Engineer: The target is the lysozyme inhibitor LprI-like N-terminal domain-containing protein: MRLSSLFIVIGLVVSNSFAYAGDRCNNATTQPELTECSAQAYQTADEALNEAYQVLVDQLSNNTASLEKLRAAQRAWIGFRDTECAFESSAVEGGSAQPMVRNGCLEGLTEARAETLRKHAECEEGDLSCPR

The starting minibinder is: SLDALEKALESMPKKAALRIFKAFMRLAKRGGMSEEVAAKAFSNLVEDGYDEFKKSFEKKGLNPSPEEIKEVMMRLFEKYQ

Analyst: All structures and binding effects here are computed predictions, not experimental measurements.

Engineer: In helix 2, binder Gly31 hydrogen-bonds through its backbone to target Asn26. Does Gly31Asn compromise binding?

Analyst: No, it's a predicted improvement, and it becomes the baseline. Asn31 rests against target Cys25, and binder Met33 now meets target Asn26, though a few contacts elsewhere drop away. The added side chain probably fills space that glycine leaves empty.

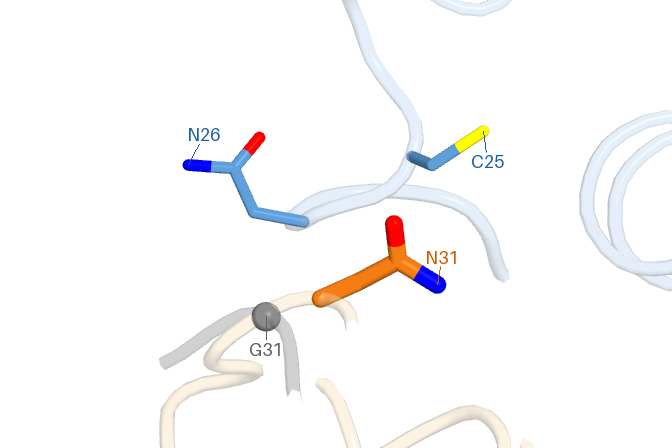
Gly31Asn near target Cys25 and Asn26, with the old residue in gray, the new one in orange and target residues in blue. Here and below, any dashes link polar atoms that lie close in one sampled model; the text counts only contacts that most of the models share.

Engineer: That Met33, in a binder loop, lies against target Asn26 and Ala28. What happens if we introduce Met33Ala?

Analyst: Predicted binding decreases, so methionine stays. Alanine only grazes target Asn26 and seems too short to cover this loop of the target.

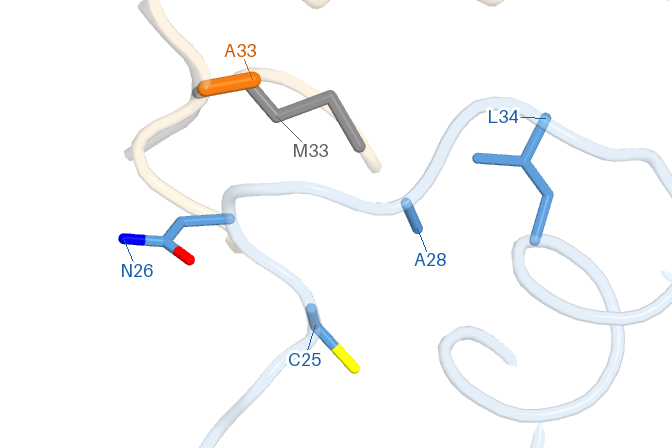
Met33Ala near target Cys25, Asn26, Ala28 and Leu34.

Engineer: In helix 3, binder Asn44 hydrogen-bonds to the backbone of target Thr29, and binder Leu45 touches target Leu34 and Met100. What's the verdict on Asn44Tyr+Leu45Thr?

Analyst: Unfavorable: much weaker predicted binding, with no reliable bound arrangement to inspect. A hydrogen bond and a hydrophobic contact are both at stake, and this mutant can't separate their effects.

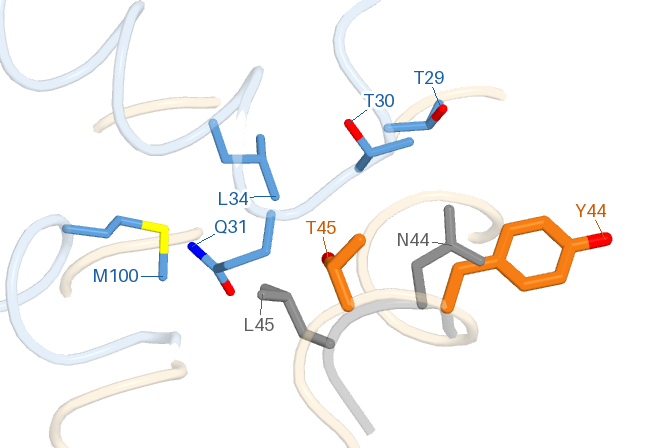
Asn44Tyr+Leu45Thr near target Thr29, Thr30, Gln31, Leu34 and Met100.

Engineer: Say we engineer only Leu45Asn, replacing that leucine against target Leu34 and Met100. Gain, loss or no real change?

Analyst: A large predicted loss, and again the binder can't be placed with confidence. A polar amide is probably a poor partner for those two hydrophobic side chains.

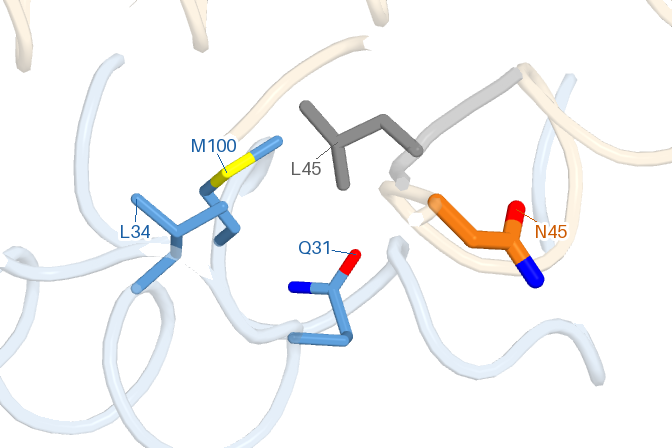
Leu45Asn near target Gln31, Leu34 and Met100.

Engineer: Does Asn44Tyr alone, replacing the amide bonded to target Thr29, weaken or strengthen the association?

Analyst: It weakens it in the prediction. Tyrosine lies against target Thr29 and Thr30 without the hydrogen bond, and other helix 3 contacts go, including binder Leu45 with target Met100. The ring apparently can't make up for the polar link.

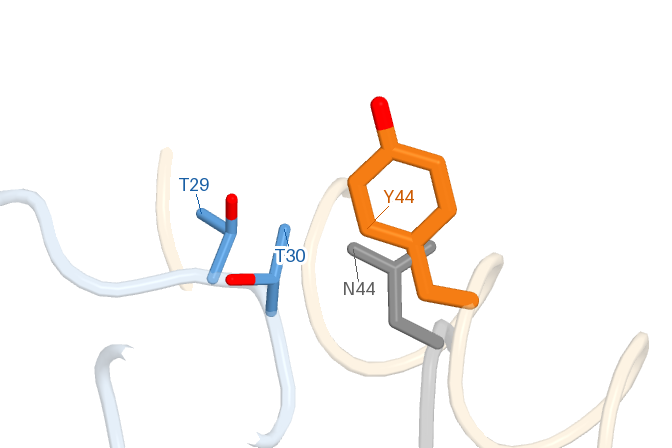
Asn44Tyr near target Thr29 and Thr30.

Engineer: Binder Lys22, in helix 2, forms a salt bridge with target Glu88. Does Lys22Met compromise binding?

Analyst: No, it's predicted to roughly match the baseline, which keeps lysine. Methionine finds no lasting contact, and binder Glu52 lets go of target Gly95 and Ser96. The bridge looks dispensable, perhaps because binder Arg19 also pairs with Glu88.

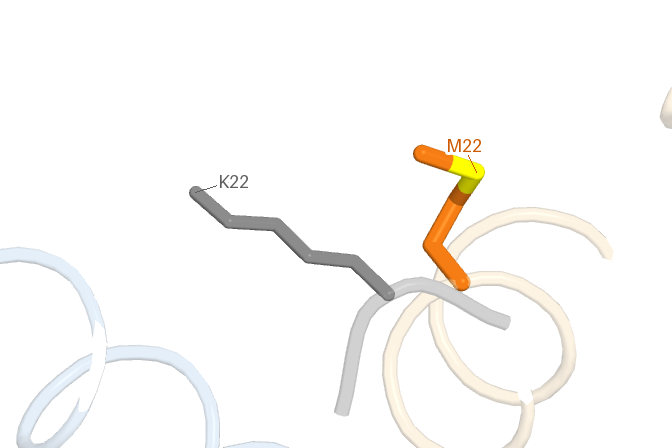
Lys22Met, with no target residue near enough to be drawn.

Engineer: Arg19, also in helix 2, touches target Val101 as well as Glu88, while binder Met33 covers target Asn26 and Ala28. What happens with Arg19Lys+Met33Phe?

Analyst: Computed binding falls sharply, and no credible complex emerges. A rigid ring might fit the target loop poorly, or lysine might miss arginine's contacts, but this pair alone doesn't tell us which. The baseline still carries only Gly31Asn.

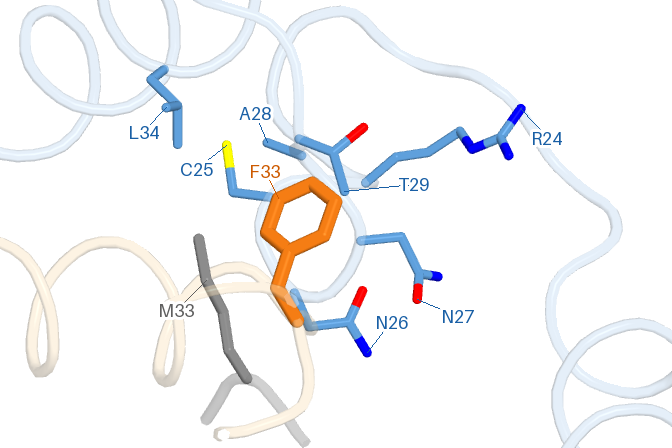
Met33Phe laid onto the baseline complex, near target residues including Asn26, Ala28 and Leu34.

Engineer: Binder Gly49, in helix 3, has no consistent contact with the target. What's the verdict on Gly49Asn?

Analyst: Favorable: much stronger predicted binding, so it joins the baseline. Asn49 hydrogen-bonds to target Gln31 and Ser96. Binder Phe24 also gains contact with target Leu34, while binder Glu52 leaves target Gly95 and Ser96. The amide probably helps by linking a target helix and loop from a previously unused position.

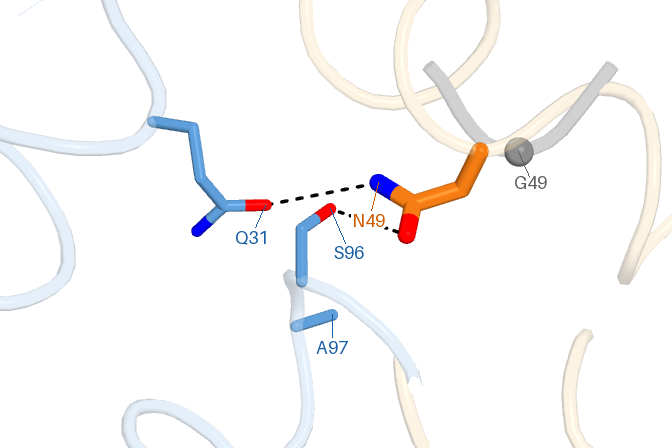
Gly49Asn near target Gln31, Ser96 and Ala97.

Engineer: Binder Ala41, in helix 3, sits against target Thr29. Say we engineer Ala41Phe. Gain, loss or no real change?

Analyst: A large modelled loss. The ring reaches target Leu34, but binder Val37 loses target Asn27, and binder Lys40 and Asn44 lose their links to target Thr29. The bulk likely pries helix 3 away from that loop.

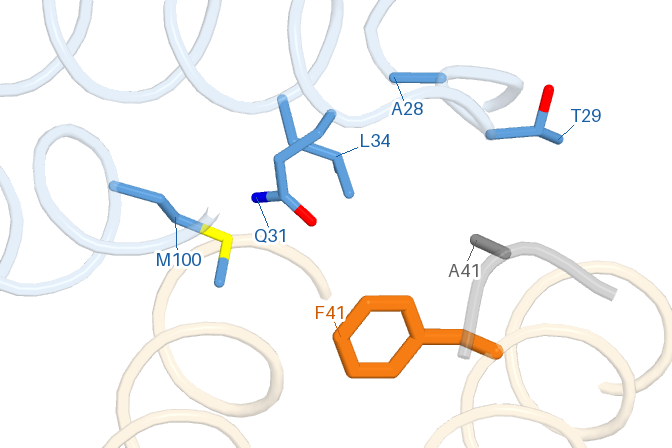
Ala41Phe near target Ala28, Thr29, Gln31, Leu34 and Met100.

Engineer: Back to binder Asn44 and its bond to the backbone of target Thr29. Does Asn44Leu weaken or strengthen the association?

Analyst: It's predicted to weaken it greatly. Leucine still touches Thr29 and is similar in size to asparagine, but its side chain can't hydrogen-bond. Together with the tyrosine mutant, that suggests the bond itself matters.

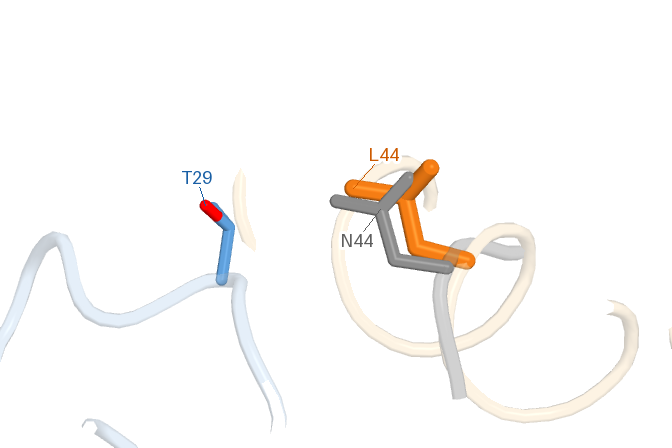
Asn44Leu beside target Thr29.

Engineer: Binder Arg30, in helix 2, forms salt bridges with target Glu107 and Glu111, and binder Ala41 touches target Thr29. Does Arg30Leu+Ala41Leu compromise binding?

Analyst: Yes, severely in the prediction, which gives no trustworthy placement. Lost charge pairing and crowding at binder position 41 are both plausible causes, and I can't assign the loss to either.

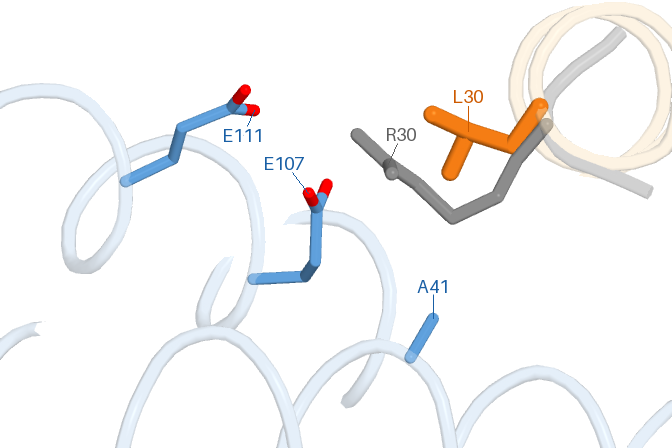
Arg30Leu near target Ala41, Glu107 and Glu111.

Engineer: Binder Ala16, in helix 2, just brushes target Ala91 and Val92. What happens if we introduce Ala16Lys?

Analyst: Predicted binding decreases, even though lysine makes fuller contact with both residues. The contacts don't explain this loss.

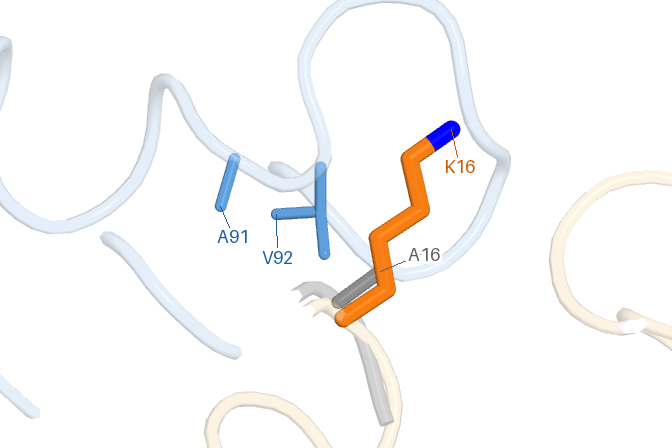
Ala16Lys near target Ala91 and Val92.

Engineer: Binder Arg26, in helix 2, lies over target Gly104 and pairs with target Glu107 and Glu111. What's the verdict on Arg26Glu?

Analyst: Indifferent: no real change in predicted binding, so arginine stays. Glutamate holds no stable contact, and a few packing contacts shift elsewhere. That is surprisingly mild for a charge reversal, possibly because binder Arg30 serves the same two glutamates.

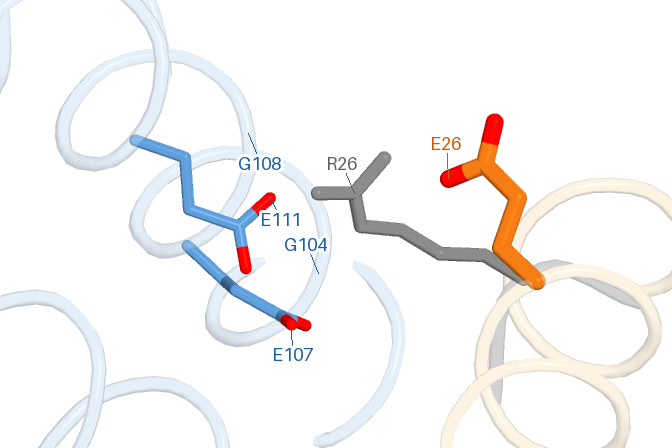
Arg26Glu near target Gly104, Glu107, Gly108 and Glu111.

Engineer: Say we engineer Leu45Phe, where the binder's leucine meets target Leu34 and Met100. Gain, loss or no real change?

Analyst: A large computed loss. Phenylalanine touches target Gln31, Ala97 and Met100, and some contacts appear elsewhere, but binder Lys40 leaves target Thr29 and binder Arg26 loses its packing against target Glu107. Since asparagine also fares badly here, the site probably needs leucine's shape as well as its hydrophobicity.

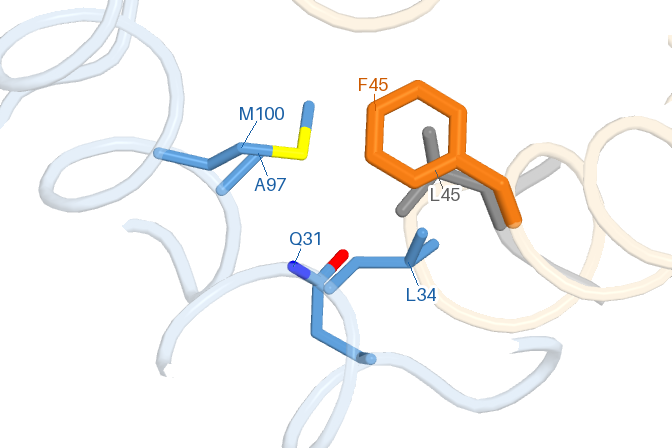
Leu45Phe near target Gln31, Leu34, Ala97 and Met100.

Engineer: Binder Lys15, in a loop, skims target Ala91, and binder Arg19 lies against target Glu88 in a salt bridge. Does Lys15Ala+Arg19Lys weaken or strengthen the association?

Analyst: It strengthens the predicted association, and both mutations enter the baseline. Ala15 still only skims Ala91, which binder Ala16 now contacts properly. Lys19 keeps the salt bridge and adds a hydrogen bond to the backbone of Glu88. This end of helix 2 may seat better, though neither mutation can take sole credit. It also casts suspicion on Met33Phe in the earlier pair, although the background differs.

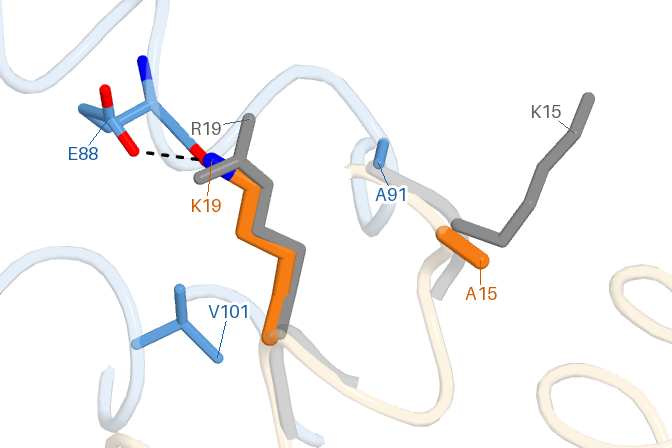
Lys15Ala+Arg19Lys near target Glu88, Ala91 and Val101.

Engineer: Binder Asp3, in helix 1, makes no regular target contact, and binder Leu45 now rests on target Met100. Does Asp3Glu+Leu45Phe compromise binding?

Analyst: Yes, predicted binding is far weaker. Glu3 doesn't engage the target either. Phe45 touches target Gln31, Leu34, Ala97 and Met100, but binder Ala23 loses Met100 and binder Lys40 again loses target Thr29. The ring is the likely cause, given its earlier result alone.

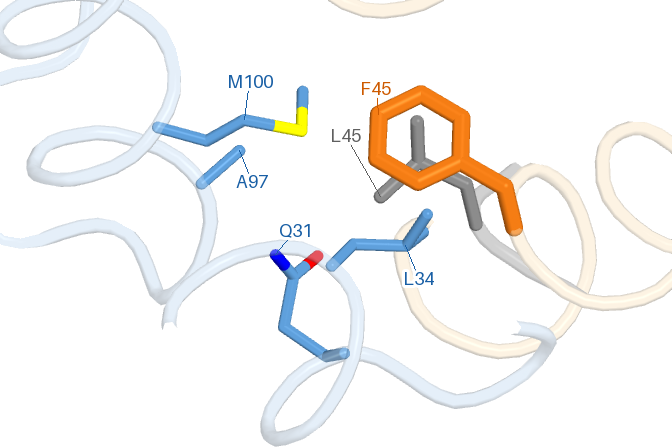
Leu45Phe in the Asp3Glu+Leu45Phe mutant, near target Gln31, Leu34, Ala97 and Met100.

Engineer: Which design comes out best overall?

Analyst: Gly31Asn+Gly49Asn+Lys15Ala+Arg19Lys, with a confidently modelled interface and far better predicted binding than the start. Its sequence is: SLDALEKALESMPKAAALKIFKAFMRLAKRNGMSEEVAAKAFSNLVEDNYDEFKKSFEKKGLNPSPEEIKEVMMRLFEKYQ

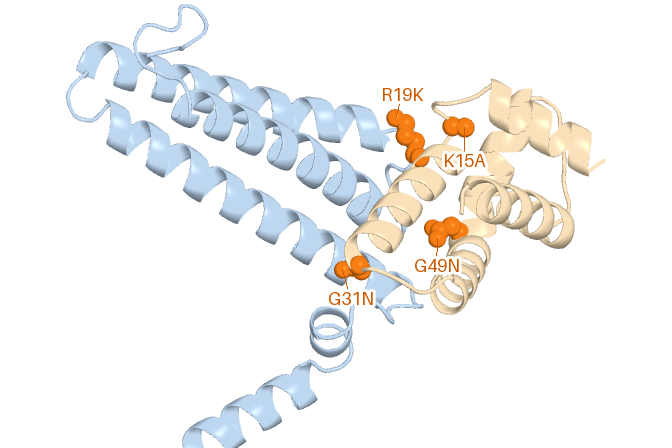
The whole final complex, with the target in pale blue, the binder in pale orange and side chains that differ from the start as orange spheres.

Engineer: So what does this target want from a binder?

Analyst: The predictions favor a hydrophobic center on helices 2 and 3, bordered by polar links. Binder Ile20, Ala23, Phe24, Leu27 and Leu45 cover a surface that includes target Leu34, Val92, Ala97, Met100 and Val101. Of those binder positions, only 45 is varied here, and it prefers leucine to either a polar amide or an aromatic ring.

Around that center, they favor asparagine at three binder positions: 44 to bond with the backbone of target Thr29, 49 to bridge target Gln31 and Ser96, and 31 to rest against target Cys25. The binder's long, flexible Met33 suits the loop around target Asn26.

Positive side chains face the target's acids, with binder Lys19 at Glu88, favored together with binder Ala15, and binder Arg30 at Glu107 and Glu111, though Arg30 is never changed alone. The salt bridges from binder Lys22 and Arg26 each appear dispensable.

On the binder, the predictions argue against bulk at 41, lysine at 16, trimming 33 to alanine and giving up the hydrogen bond at 44. They favor side chains that fit their site over larger ones that merely touch more of the target.